Interviewer: What surface does this minibinder cover on its target, a thioredoxin-like protein from Agaricomycetes?

The target is: MNAILLRQAFRQTSRKANALTFQPVHSHRNALASAWQTANRSAGFRSSSVSKQQFLNASQEDFKKAISKEDSVVLVDFYADWCGPCKMLSPILEKLTDESADCRTGSGREVDLVTIDTDAHGELAAKYQVTALPTVIAFKDGEPADKFRGALPESEVRKFLERL

The starting binder is: SDDEEERELRKLKRFYEDNFEYQYPIWDELRRALERGVSEEDREMAELYYNLAEDTLEELDRRLDEVEERLEAIERRRQ

This is the structural model for those sequences.
Amino acid sequence: MNAILLRQAFRQTSRKANALTFQPVHSHRNALASAWQTANRSAGFRSSSVSKQQFLNASQEDFKKAISKEDSVVLVDFYADWCGPCKMLSPILEKLTDESADCRTGSGREVDLVTIDTDAHGELAAKYQVTALPTVIAFKDGEPADKFRGALPESEVRKFLERL
Amino acid sequence: SDDEEERELRKLKRFYEDNFEYQYPIWDELRRALERGVSEEDREMAELYYNLAEDTLEELDRRLDEVEERLEAIERRRQ
């Protein structure tokens, strides 16, 4: 219902805003944008996993394996290439789950990361009722425990982890 | 099959529409804030988020056009 009207409004208003405005800020301040763009290469660049695990651009098999891990909370980050706010959130999650970060949940569990490309894995997004991106679902003992939507700053992600 | 393809395209269309409806008010609020003026401290970040949201809506709109075109082609084959 609303999408038809909103698309029409966007087309009218966006043409004016583009004509007025801005170079996209991130396009030539590339230190951050370049890191985000290399995230697509992270699928082949994956962290292998020793004590903490990151499964970037995960397969369904990797997803199932990762969420089965007992002593950890697993953050599952649902994203897509067209999702700009996802590009702000994903590096925060990667930082907090990096082996060097020593970041734990409020209950003291280690935090693993799985990222799921929803264009490739629409069935997983549908199964977990992901209707907007980014969505992060925390899994505990193979089951969803909590979730959030939207690009949160690091401090808010840490508060989310404190509740787990 | 055309029936299976149609079902998958309609699921995809709904997903893109849901995301457009989610992102639009965020983009619209950022646009309005930038038009009113933001503090110098906040301006760079507000412009970054605005541009990311606008790029997202543009890409979703483009993808929706493509999905709708493919659905129309299936309907024409059934006529």

Designer: Its two helices cover the target's N-terminal helix, around R7 and F10, and a patch around W82, P85 and L133. Nothing has been assayed, so all structures and binding effects are model predictions. Changes always refer to the binder, and the residues they contact are the target's.

Interviewer: E21, in the first helix, touches N2, A3 and L6. In the second, L57 touches F10 and E59 touches W82. Does E21->D + L57->K + E59->L diminish binding?

Designer: Yes, sharply, in the prediction, and no reliable pose emerges. Putting a charge against F10 may hurt, but the three changes can't be separated.

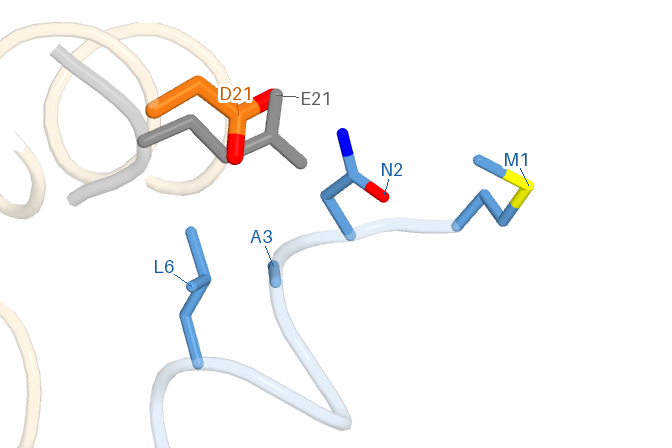
E21->D on the earlier pose near target M1, N2, A3 and L6, with the old side chain gray, the new orange and target residues blue. Dashes in these pictures mark polar contacts in a single prediction; some don't hold up in repeat predictions, and the text doesn't count them.

Interviewer: In the second helix, L52 meets G84 and M88, E59 meets W82, and E68 pairs with R7. What is your estimate for L52->W + E59->D + E68->W?

Designer: Weaker binding, by this estimate. W52 adds W36 and K87, D59 keeps W82, and W68 loses the salt bridge. L48 leaves M88, perhaps displaced by the bulky W52.

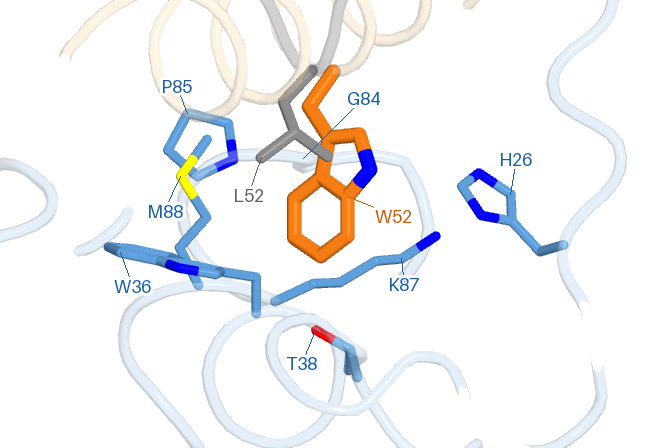
L52->W with target W36, G84, K87 and M88.

Interviewer: F20, in the first helix, rests against L6, R7 and F10. Which way does F20->G push binding?

Designer: Steeply downward, as modelled, with no trustworthy pose. Glycine probably empties a hydrophobic contact and loosens the helix.

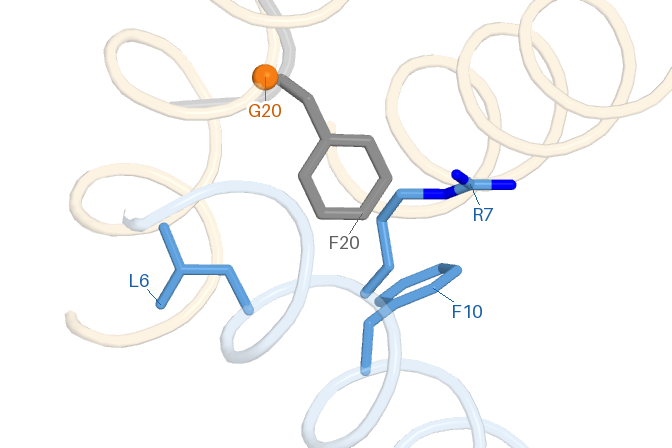
F20->G on the earlier pose, with target L6, R7 and F10.

Interviewer: Nearby, Q23 touches P85. Is binding diminished with Q23->W?

Designer: No, predicted binding is greatly enhanced, making this the best design so far. W23 keeps P85 and hydrogen-bonds to the L133 backbone, while the binder's Y49 gains a backbone bond to A151. The indole likely suits this spot by offering both a flat face for proline and a hydrogen-bond donor.

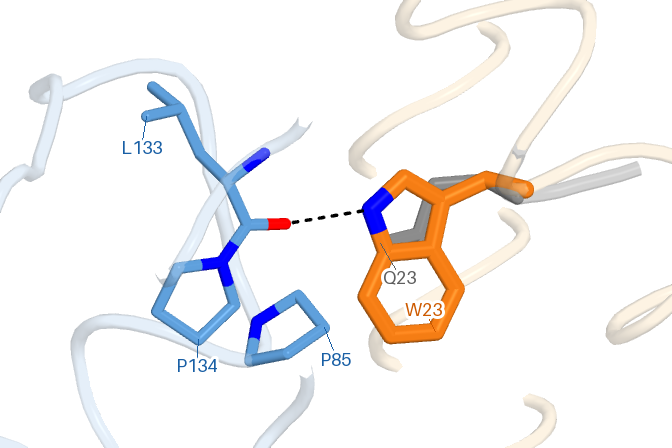
Q23->W with target P85, L133 and P134.

Interviewer: With W23 carried forward, does Y50->F, on the second helix against F22, strengthen, weaken or preserve binding?

Designer: It preserves it, by this estimate, and isn't adopted. The ring still meets F22, so the hydroxyl seems dispensable.

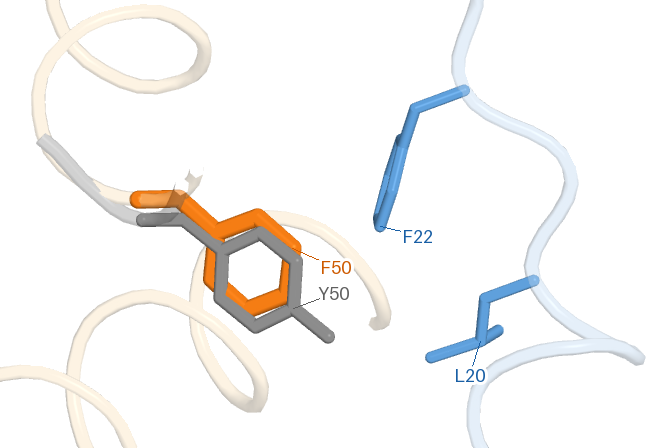
Y50->F with target L20 and F22.

Interviewer: Its neighbour N51 has no stable contact. Where does N51->E push binding?

Designer: Nowhere much in the prediction, so N51 stays. E51 reaches R29, but without a salt bridge.

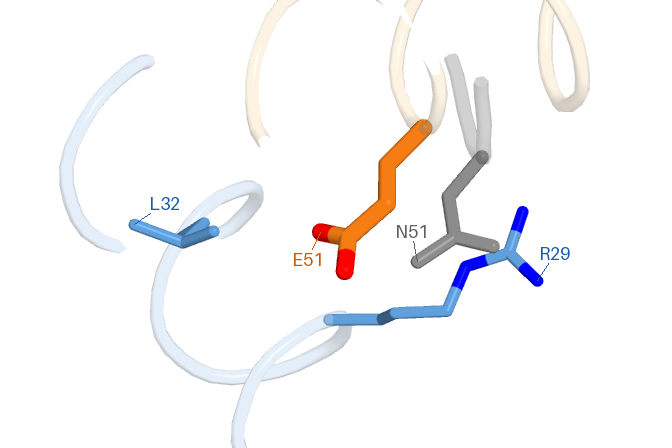
N51->E with target R29 and L32.

Interviewer: In the first helix, F15 touches W82, T118, T131 and L133, and W23 holds P85 and L133. L48, in the second, meets M88. Does F15->W + W23->Y + L48->M diminish binding?

Designer: Yes, the model has it diminished. W15 trades T118 for V130, Y23 keeps both partners, and M48 only grazes M88. N19 also loses its bond to T131. Looser packing is plausible, though no single change can be blamed.

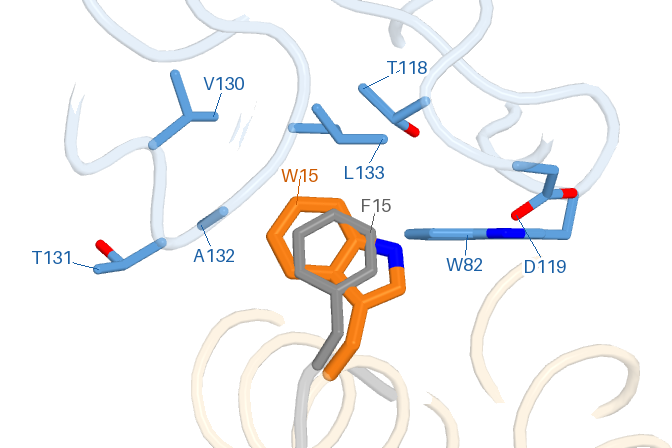
F15->W with target W82, T118, V130, T131 and L133.

Interviewer: Along the first helix, D18 touches T131, Y24 covers L6, A9 and F10, and W27 covers F10, T13 and S14. Your estimate for D18->K + Y24->K + W27->Y?

Designer: Much weaker predicted binding. Both lysines keep the old partners, but Y27 retains only F10. A charge on that nonpolar surface and a smaller ring could both contribute.

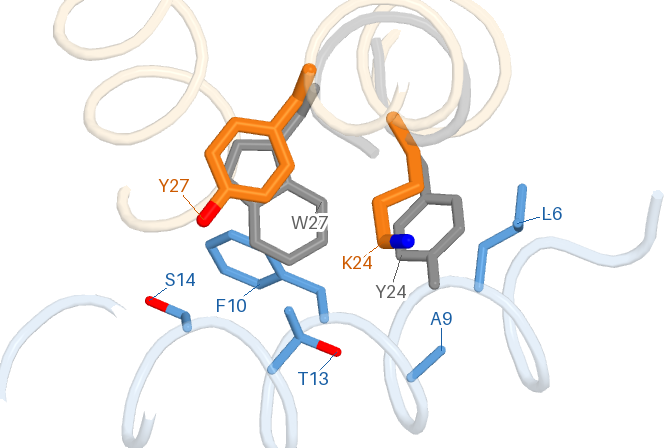
Y24->K and W27->Y with target L6, A9, F10, T13 and S14.

Interviewer: L60, in the second helix, leans on W82. In which direction does L60->F push binding?

Designer: Far downward, as computed. The binder takes a different pose, with F60 against G150. The ring probably doesn't fit where leucine does.

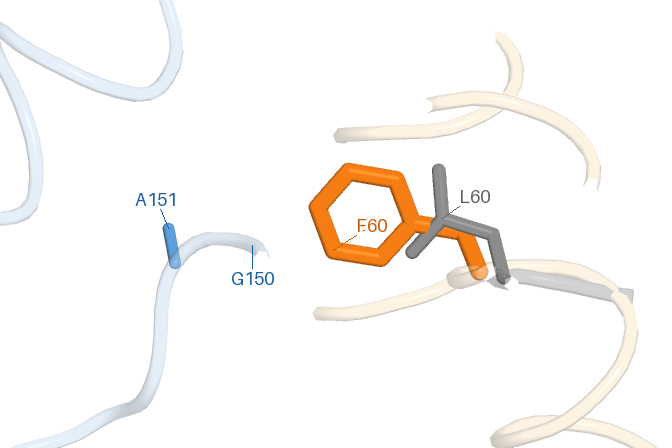
L60->F, with the old binder laid onto the new pose, near target G150 and A151.

Interviewer: Facing the target's N-terminal helix, E21 touches A3 and L6, Y24 covers L6, A9 and F10, and D61 pairs with R7 and R11. Is binding diminished with E21->F + Y24->F + D61->E?

Designer: No, it is predicted to be about the same, and the set isn't kept. F21 adds M1 and N2 but loses a backbone bond to A3. F24 keeps its partners and E61 both salt bridges, suggesting that a ring and an acid are what matter there.

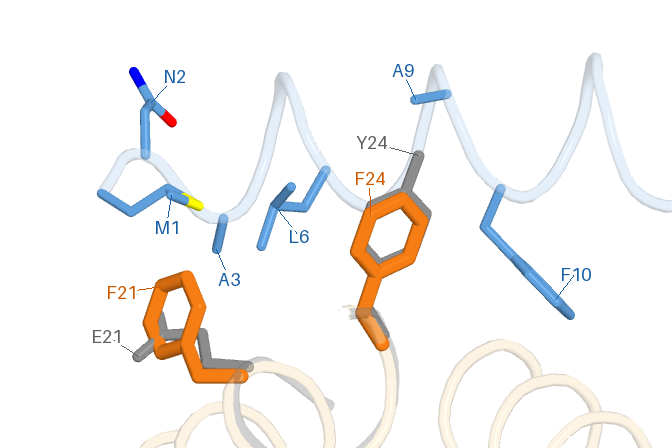
E21->F and Y24->F with target M1, N2, A3, L6, A9 and F10.

Interviewer: In the second helix, D55 has no lasting contact, T56 touches W82 and bonds to the G84 backbone, and E68 pairs with R7. Does D55->E + T56->F + E68->A strengthen, weaken or preserve binding?

Designer: It strengthens it, by this estimate, giving a new best design so far. F56 lies against W82, C83 and P85, E55 brushes G84, and A68 gives up the salt bridge. The binder's F15 and N19 leave W82. Aromatic packing by F56 may explain the gain, though it isn't isolated.

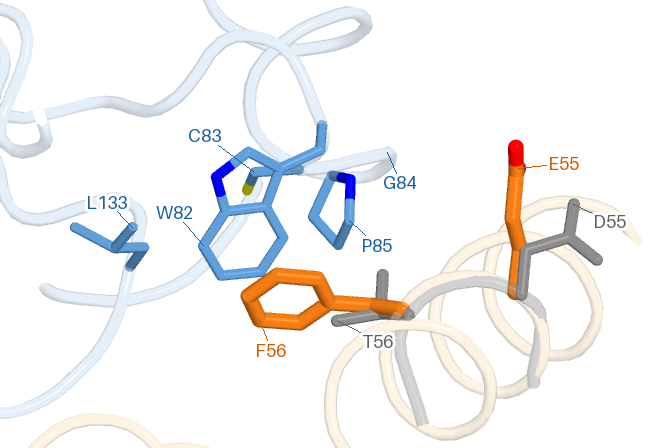
T56->F and D55->E with target W82, C83, G84 and P85.

Interviewer: Those three carry forward. R43, early in the second helix, has no steady partner. Which way does R43->G push binding?

Designer: Predicted binding stays put, and so does the best design so far. The pose shifts, but G43 has no partner either, so there is probably little to lose.

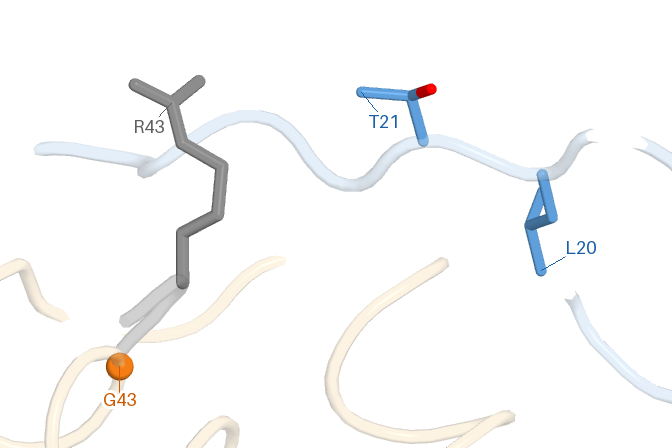
R43->G near target L20 and T21.

Interviewer: D18 touches T131, while V38 in the loop and D42 in the second helix make no regular contact. Does D18->T + V38->I + D42->Y diminish binding?

Designer: No, it is essentially undiminished in the model, and none is kept. T18 adds a bond to the T131 backbone, without evident benefit, and the others stay clear of the target.

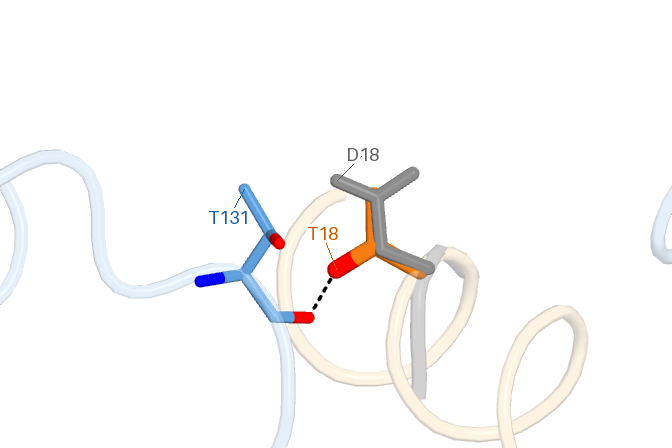
D18->T with target T131.

Interviewer: And your estimate for D18->A + L30->F + E55->G? D18 meets T131, L30 in the first helix has no partner, and E55 skims G84.

Designer: Binding is preserved, as predicted, so the best design so far stands. The pose shifts, A18 still meets T131, and F30 and G55 have no stable contacts. Neither acid appears essential.

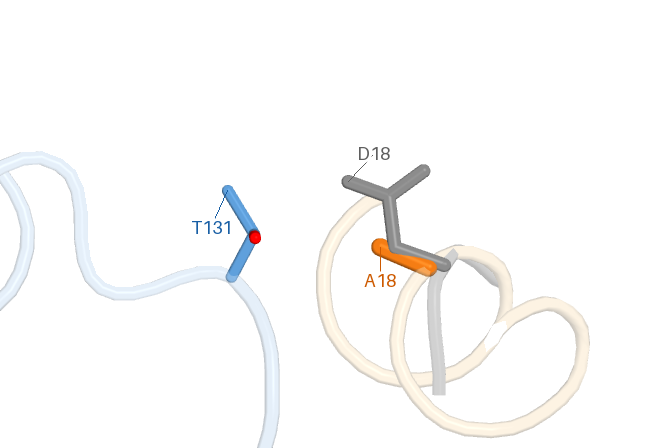
D18->A with target T131.

Interviewer: E17, in the first helix, touches A3. Where does E17->T push binding?

Designer: Hardly anywhere, computationally, and E17 stays. The pose shifts, T17 scarcely reaches A3, and E21 loses its bond there, so that edge likely contributes little.

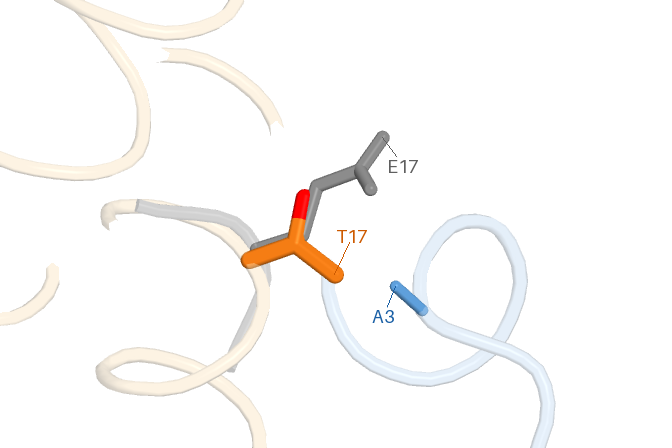
E17->T with target A3.

Interviewer: Y16, in the first helix, rests on W82, R43 has no partner, and L48 meets M88. Is binding diminished with Y16->S + R43->L + L48->I?

Designer: Yes, predicted binding drops and the pose shifts. L43 finds P24 and I48 keeps M88, but S16 loses W82. Uncovering that tryptophan is a plausible cause, though not one tested alone.

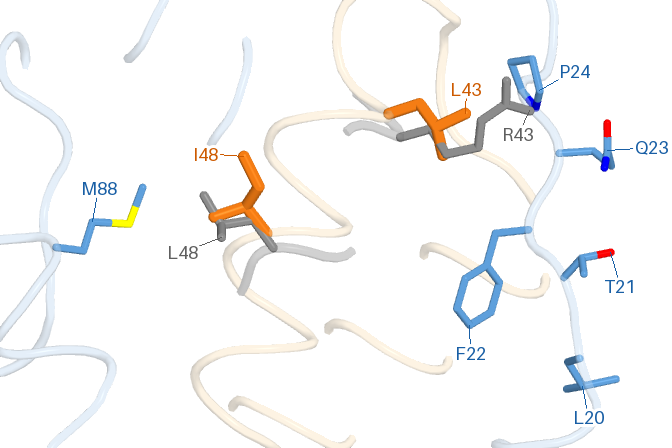
L48->I and R43->L with target F22, P24 and M88.

Interviewer: L34, in the first helix, touches F22. In the second, F56 covers W82, C83 and P85, and L64 meets R7. What do you expect from L34->H + F56->W + L64->D?

Designer: Much weaker binding, by this estimate. H34 adds L20, W56 adds L133, and D64 forms a salt bridge with R7. Yet the pose shifts, Y49 loses A151, and the binder's K13 approaches the like-charged R7. The new contacts may come at the expense of the overall fit.

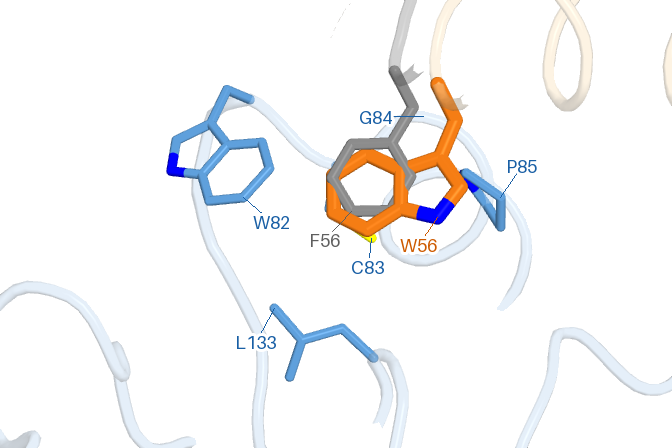
F56->W with target W82, C83, P85 and L133.

Interviewer: Which candidate comes out best overall?

Designer: The one with Q23->W + D55->E + T56->F + E68->A. It has a confidently modelled interface and far better predicted binding than the start.

Its sequence is: SDDEEERELRKLKRFYEDNFEYWYPIWDELRRALERGVSEEDREMAELYYNLAEEFLEELDRRLDEVAERLEAIERRRQ

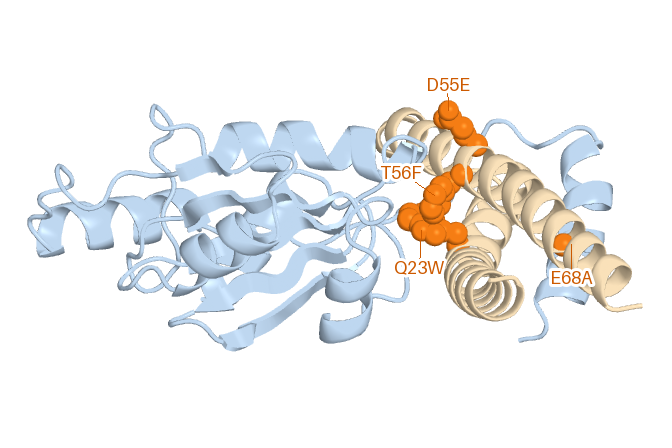
The final complex, with the target pale blue, the binder pale orange and side chains that differ from the start as orange spheres.

Interviewer: What does this target want from a binder?

Designer: The predictions favor aromatic rings on both patches. W23, the clearest gain, and probably F56 suit the area around the target's P85, with Y16 and a compact L60 against W82. F20, a ring at 24 and W27 cover the target's N-terminal helix around F10, while acids at 61 and 65 pair with its R7 and R11. Binder positions 17, 18, 43, 50 and 51 look tolerant.

They argue against glycine at 20 and phenylalanine at 60. Less certainly, since these come in groups, avoid lysine at 24 or 57, tryptophan at 52 or 56, and replacing L48.